Minibinder design against bacterial ribosomal protein uL6

The starting design was a helical minibinder of 77 residues, set against uL6, a protein of the large subunit of the bacterial ribosome. Every structure and binding effect described here was predicted by computation, not measured.

Target sequence: MSRIGKKPIEIPAGVKVTLDGNVCCVEGPKGKLEHAVHANTEVAVEANTITVSRKDESKLSRSVHGLTRTLVANMVDGVTKGFEKKLEIHGVGYRAAIKGKDLDLSLGFSHPVVVTPPEGIEFAMEGNTGIVVRGVDKQLVGQTAANIRKIRQPEPYKGKGIRYSGEKIIRKAGKTGKR

Starting design: DRLLRRYASWNRLLIRAGRRVRREAKTKREFRRLYRRAKRALRRYLRRRATTEEARELADVVIELFEGYMRAAERRF

Backbone model:
């Protein structure tokens, strides 16, 4: 309960919410998202609100209710405002560029790394070292950003690698190896 | 937050699988065949990734969701 809150989800102007069997479809100015709704939850659509409730108090129903409410709220925000996650490249000689739709990375490997965006995801550059991951699906944006960061995680000494914008890297002091 | 990402990911997967069955099936018989194949593949995928009891419960939820989606889609034949 305290984890997810109980307030209804407001449906902004320009957003259409429909149910096709157990699939909830949310369409807005930036796109369309779908979510399959478990039988232990109810998604009620009124003129300007979505209410997500559970049918019983079982642990499973409470868990699925919280997940469903959060994801449906994120879908409404995503199709209206969109989501983005920003990454920063640190390190001499490391760079990123947009090549068509793809993200082309030079990260000190013997070859470039090319990342193709999943459907619904767009890459952009912010300056020479900022990578922006955009889309309507909040979780997919976050997962795509995490996958990119994983390609060259920040190392603990100089902080070289790909990090989230504003991420603090706890750096270790150098080893006693005389340099 | 890991559970949320997993549920969202698995929810997208089941919908994509169901849409493929709907798109490719021309008859009710073919729909049932493709559905059974997709369900088996989905179960295998989820079993390999559901290593905790919590994740296994979520995987069961996802299979139930797929069954509900396919039941609704079958009514079109």
């Amino acid at each position: 309960m305290s984890r997810i809150g109980k307030k209804p989800i407001e449906i902004p102007a320009g957003v259409k919410v429909t149910l096709d069997g157990n699939v909830c479809c949310v369409e807005g100015p930036k796109g369309k998202l779908e979510h399959a709704v478990h039988a232990n939850t109810e998604v009620a659509v009124e003129a300007n609100t979505i209410t997500v409730s559970r049918k019983d108090e079982s642990k499973l129903s409470r868990s699925v209710h919280g997940l469903t409410r959060t994801l449906v709220a994120n879908m409404v925000d995503g199709v209206t405002k969109g989501f983005e996650k920003k990454l920063e490249i640190h390190g001499v000689g490391y760079r990123a560029a947009i090549k068509g739709k793809d993200l082309d990375l030079s990260l000190g490997f013997s070859h470039p790394v090319v990342v193709t965006p999943p459907e619904g995801i767009e890459f952009a550059m912010e300056g020479n070292t900022g990578i922006v991951v955009r889309g309507v699906d909040k979780q997919l944006v976050g997962q795509t950003a995490a996958n990119i960061r994983k390609i060259r995680q920040p190392e603990p000494y100089k902080g070289k690698g790909i990090r989230y914008s504003g991420e603090k890297i706890i750096r270790k002091a150098g080893k006693t190896g005389k340099r | 937050d890991r559970l949320l990402r997993r549920y969202a990911s698995w929810n997208r997967l089941l919908i994509r699988a169901g849409r493929r069955v709907r798109r490719e099936a021309k008859t009710k018989r073919e729909f049932r065949r493709l559905y059974r194949r997709a369900k088996r593949a989905l179960r295998r995928y989820l079993r390999r990734r559901a290593t905790t009891e919590e994740a296994r419960e979520l995987a069961d939820v996802v299979i139930e969701l797929f069954e509900g989606y396919m039941r609704a889609a079958e009514r079109r034949f």

The binder met the target through its first and third helices. On the first, Leu3, Leu4, Tyr7 and Ala8 covered a largely hydrophobic helical patch around the target's Leu67 and Leu71. Further along, Asn11, Leu14 and Ile15 followed the target strand from Glu34 to Ala36, while Arg12 and Arg19 formed salt bridges with the target's Asp137 and Glu34, respectively. On the third helix, Val61, Glu64 and Leu65 gathered around the target's loop residue His38, and Tyr69 reached the target's Val23. Each step was compared with the working design, the best one up to that point.

1. Leu14→Phe changed a first-helix residue that rested against the target's Ala36. The mutation shifted predicted binding sharply for the worse and was dropped. The phenylalanine still touched Ala36, but the binder's Asn11 and Ile15 no longer packed against that residue. The ring probably took up too much room beside the strand and displaced its neighbors.

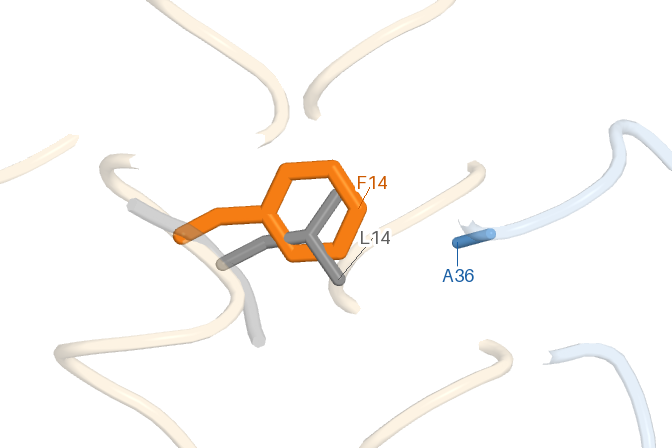
Leu14→Phe beside the target's Ala36, with the old side chain in gray, the new one in orange and target residues in blue. In every panel, a dashed line is a polar contact in that particular model; the text follows the consensus of the predictions, so the two can differ.

2. Glu64→Leu + Gly68→Tyr altered the third helix, where the glutamate hydrogen-bonded to the target's His38 and the glycine grazed its Asn22. The computed outcome was a loss of binding, and the pair was set aside. The leucine only brushed His38, the tyrosine met the target's Ala39, and the binder's Arg76 gained a salt bridge to the target's Asp20. The lost hydrogen bond and the bulk added in place of glycine could not be judged separately.

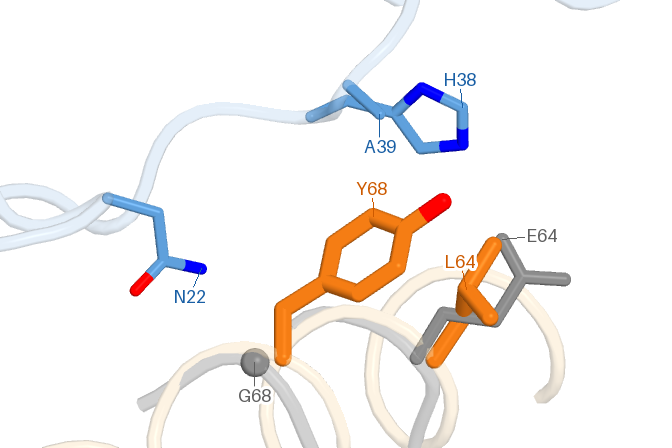
Glu64→Leu + Gly68→Tyr with the target's Asn22, His38 and Ala39.

3. Val61→Gln replaced a third-helix residue nestled among the target's His38, Leu60 and Val64. The variant's affinity was estimated to be lower than that of the working design, so valine stayed. Glutamine reached the same residues, but the backbone hydrogen bond between the binder's Leu65 and the target's Asn22 disappeared. A long, polar side chain was probably a poor match for this mostly nonpolar spot.

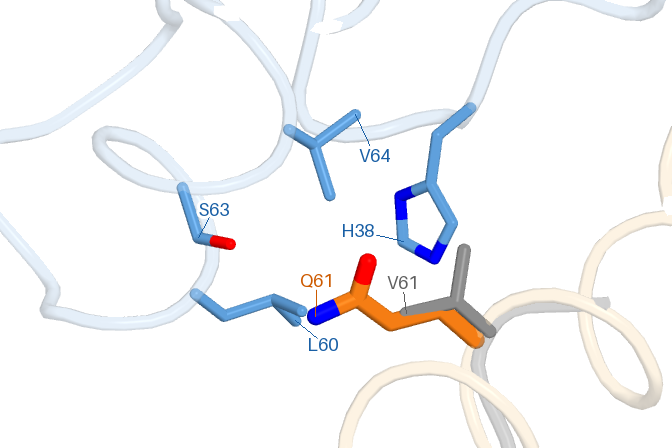
Val61→Gln among the target's His38, Leu60, Ser63 and Val64.

4. Leu3→Phe enlarged a residue near the start of the first helix that lay against the target's Leu67. According to the prediction, it made the binder no better or worse at holding the target, and it was not adopted. The ring kept the Leu67 contact. The binder's Arg5 picked up the target's Gly142 and Gln143, while its Val61 lost the target's Leu60. This end of the helix apparently had room for either hydrophobic side chain.

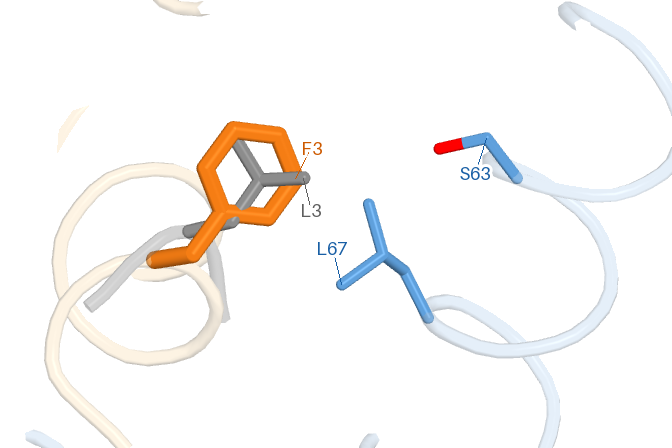
Leu3→Phe near the target's Ser63 and Leu67.

5. Ala8→Pro + Tyr69→Leu involved both contact helices: the alanine touched the target's Leu71 and Gln139, and the tyrosine its Val23. The variant showed a large loss of predicted affinity and was discarded. Proline kept alanine's partners, but the leucine hardly reached the target's Val23 and Asn22. The binder's Leu58 gained a contact, while its Arg12, Leu14 and Leu65 each lost one. Proline lacks the backbone hydrogen that a helix needs and may have distorted this one, although the shorter side chain at position 69 could also have contributed.

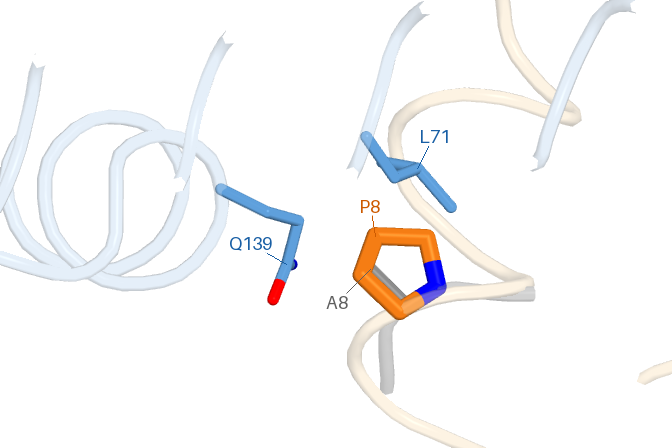
Ala8→Pro beside the target's Leu71 and Gln139.

6. Tyr7→Asn exchanged the first-helix ring that spanned the target's His35, Leu67 and Leu71. The variant was predicted to lose a great deal of affinity and was not kept. Its position on the target could not be modelled reliably, so no new contacts could be assigned. A small polar residue presumably could not fill the space between the target's strand and helix.

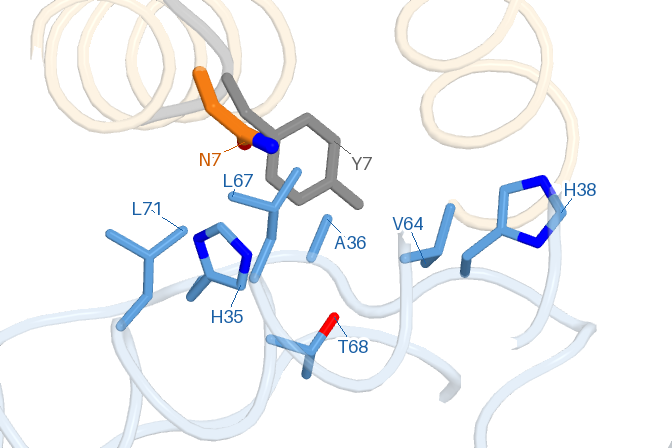
Tyr7→Asn with nearby target residues, including His35, Leu67 and Leu71.

7. Tyr7→Trp put a larger ring at the same site among the target's His35, Leu67 and Leu71. It shifted predicted binding unfavorably, and tyrosine remained. Tryptophan kept those partners, reached the target's Val64 and hydrogen-bonded to His35, and the binder's Arg76 paired with the target's Asp20. These added contacts did not explain the loss. Together with the asparagine result, it suggested a site particular about size and shape.

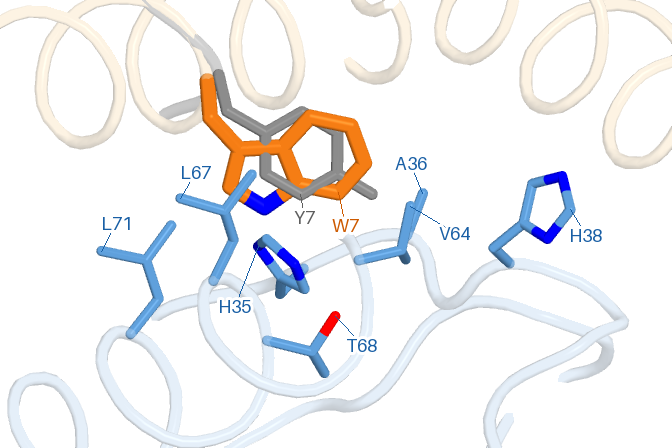
Tyr7→Trp with target residues including His35, Val64, Leu67 and Leu71.

8. Asn11→Leu replaced a first-helix residue that lay along the target's His35 and Ala36, hydrogen-bonding to the former and to the backbone of the latter. The modelled outcome was weaker binding, and asparagine was retained. Leucine kept only a nonpolar contact with His35, and the binder's Tyr7, Ala8 and Ile15 each lost a contact too. Although similar in size, leucine could not satisfy the strand's polar groups, which likely accounted for the loss.

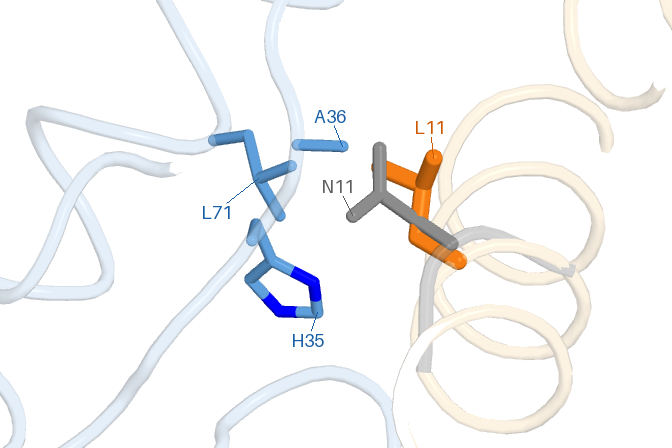
Asn11→Leu near the target's His35, Ala36 and Leu71.

9. Arg6→Ser + Ile15→Leu changed the first helix, where the arginine had no stable target contact and the isoleucine lay along the target's Glu34, His35 and Ala36. The variant's affinity was estimated to be higher, and it became the working design. Serine made no lasting contact either, while leucine kept the strand and extended to the target's Val23. The binder's Leu58 came against the target's Leu67, though Leu65 lost its backbone hydrogen bond to the target's Asn22. Leucine's different branching may have fitted the strands better, but neither mutation was tried alone.

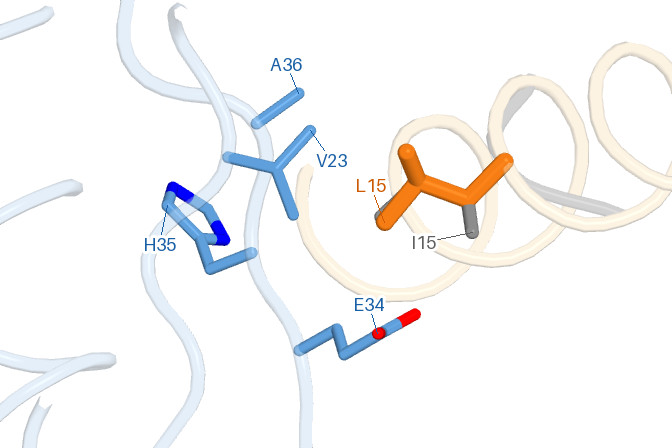
Ile15→Leu against the target's Val23, Glu34, His35 and Ala36.

10. Leu4→Tyr + Ala8→Gly altered neighboring turns of the first helix. Both old residues touched the target's Leu71 and Gln139, and the leucine also met its Leu67 and Thr70. According to the prediction, the pair made the binder worse at holding the target, and it was dropped. Tyrosine retained only Leu67 and Thr70, glycine scarcely reached Leu71, and the binder's Arg12 came away from the target's Leu140. Poorer coverage of Leu71 and glycine's tendency to loosen helices were both plausible causes.

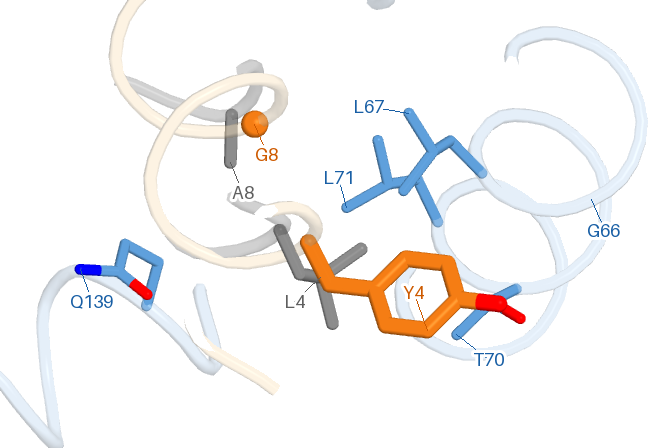
Leu4→Tyr + Ala8→Gly with target residues including Leu67, Thr70, Leu71 and Gln139.

11. Leu4→Phe changed only the leucine that touched the target's Leu67, Thr70, Leu71 and Gln139. Predicted affinity stayed about level, and leucine was kept. The ring held all of those partners except Gln139, which instead hydrogen-bonded to the binder's Arg12, and other contacts were traded across the interface. An aromatic ring was therefore tolerated here, suggesting that the previous loss came from the tyrosine hydroxyl, the glycine or the combination.

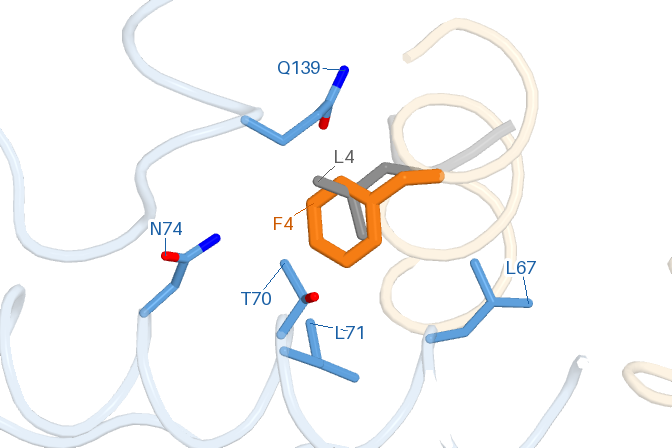
Leu4→Phe with the target's Leu67, Thr70, Leu71, Asn74 and Gln139.

12. Ala72→His lengthened a residue late in the third helix that had no persistent contact with the target. The variant gained predicted affinity and became the working design. Histidine lay against the target's Asp20 and Gly21 and hydrogen-bonded to the aspartate. The binder's Leu65 regained its backbone hydrogen bond to the target's Asn22, while Leu15 lost the target's Ala36. The imidazole probably helped by bridging a gap that alanine could not and offering the carboxylate a polar partner.

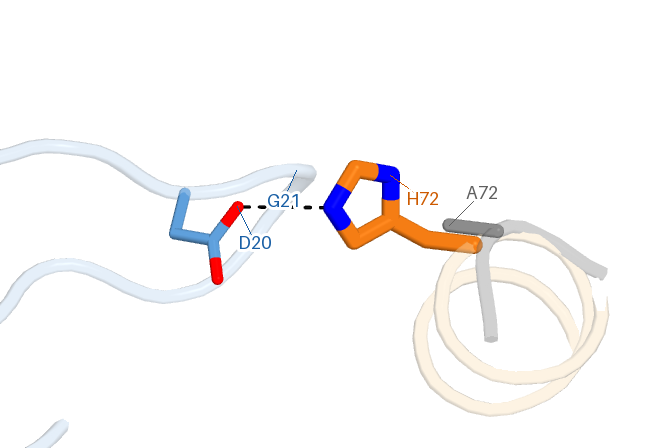
Ala72→His beside the target's Asp20 and Gly21.

13. Glu64→Thr shortened the third-helix residue that hydrogen-bonded to the target's His38. It left predicted binding about where it was and was not carried forward. Threonine made no sustained target contact, so the hydrogen bond appeared to be worth little. Its removal alone was thus an unlikely explanation for step 2.

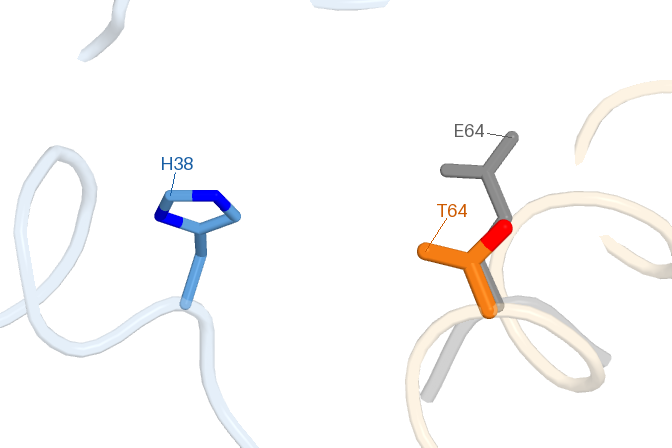
Glu64→Thr near the target's His38.

14. Leu14→Tyr + Glu57→Asp changed the first-helix leucine resting against the target's Ala36 and a third-helix glutamate that skimmed its Leu60. The computed outcome was a large loss of binding, and both were discarded. Each new residue touched the target much as the old one had. However, the binder's Asn11 lost both its packing and its backbone hydrogen bond with Ala36, and Leu15 lost the target's His35. The resemblance to step 1 pointed to crowding by a ring at position 14, though the aspartate could not be cleared.

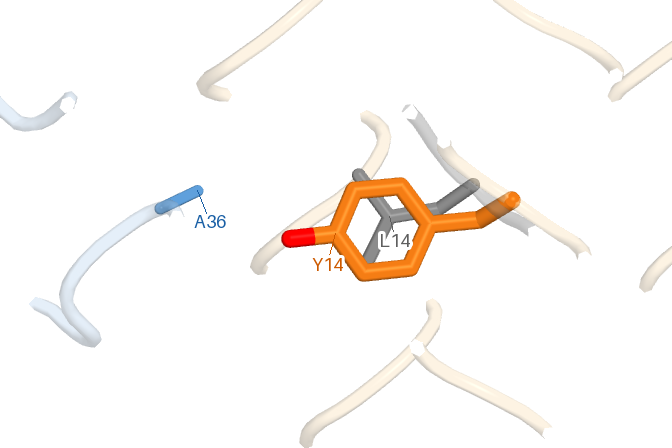
Leu14→Tyr beside the target's Ala36.

15. Tyr7→Trp + His72→Arg replaced the ring among the target's His35, Leu67 and Leu71 and the histidine at its Asp20 and Gly21. Affinity was estimated to be lower than that of the working design, which stood unchanged. Tryptophan made the same contacts as in step 7. Arginine hydrogen-bonded to the target's Asn22 instead of pairing with Asp20, and the binder's Val61 and Leu65 lost some contacts. Because tryptophan had already been unfavorable alone, arginine's share of the loss was uncertain.

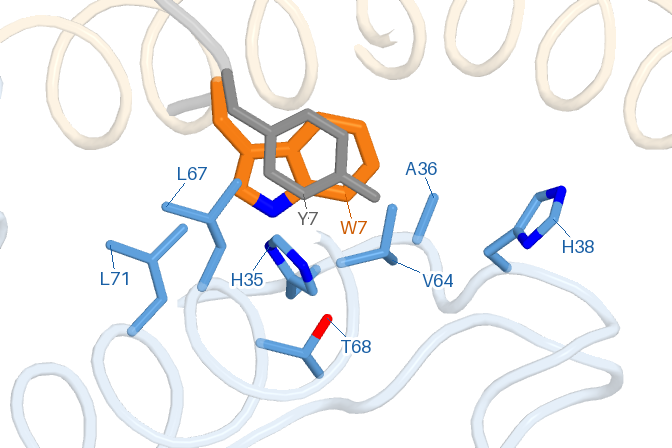
Tyr7→Trp with target residues including His35, Val64, Leu67 and Leu71.

16. Tyr7→Met + Leu65→His changed the same tyrosine, along with a third-helix leucine that lay across the target's Ala36, Val37 and His38 and made a backbone hydrogen bond with its Asn22. According to the prediction, the binder became worse at holding the target, and the pair was not kept. Methionine retained the target's His35, Leu67 and Leu71. Histidine kept leucine's contacts and added hydrogen bonds to the backbone of Ala36 and His38, while the binder's Leu58 lost the target's Leu67. The contacts offered no clear explanation, though losing the ring or burying a polar side chain might have outweighed the new bonds.

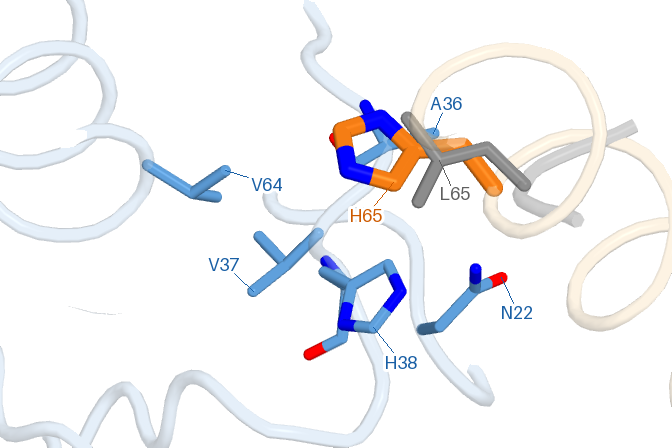
Leu65→His with the target's Asn22, Ala36, Val37, His38 and Val64.

The best design overall came from step 12 and carried Arg6→Ser + Ile15→Leu + Ala72→His. It was predicted to bind better than the starting design, and its interface was modelled with confidence.

Final design: DRLLRSYASWNRLLLRAGRRVRREAKTKREFRRLYRRAKRALRRYLRRRATTEEARELADVVIELFEGYMRHAERRF

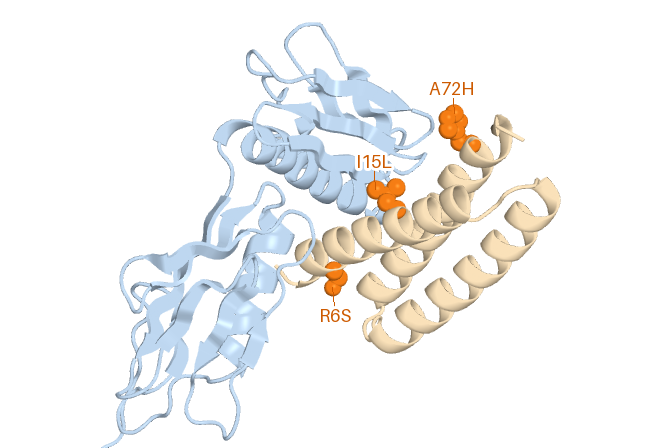
The whole final complex, with the target in pale blue, the binder in pale orange and the side chains that differ from the start as orange spheres.

On the binder's first helix, the predictions favored hydrophobic coverage of the target's Leu67 and Leu71, with leucine or phenylalanine at positions 3 and 4 and tyrosine at 7. Alanine was preferred at 8, where proline and glycine appeared only in unfavorable pairs. Along the target's Glu34 to Ala36 strand, they favored a hydrogen-bonding asparagine at 11, leucine at 14, and leucine at 15 as tried alongside Ser6. The binder's Arg12 and Arg19 kept their salt bridges to the target's Asp137 and Glu34 but were never varied.

On the third helix, the predictions favored compact, nonpolar valine at 61 and a histidine at 72 that reached the target's Asp20. Leu65 and Tyr69 were retained on evidence from paired mutations only, and position 64 accepted glutamate or threonine. The predictions argued most strongly against an aromatic ring at 14 or a small polar residue at 7, and also against tryptophan at 7, leucine at 11 and glutamine at 61. Extra contacts alone did not reliably improve predicted binding to this target.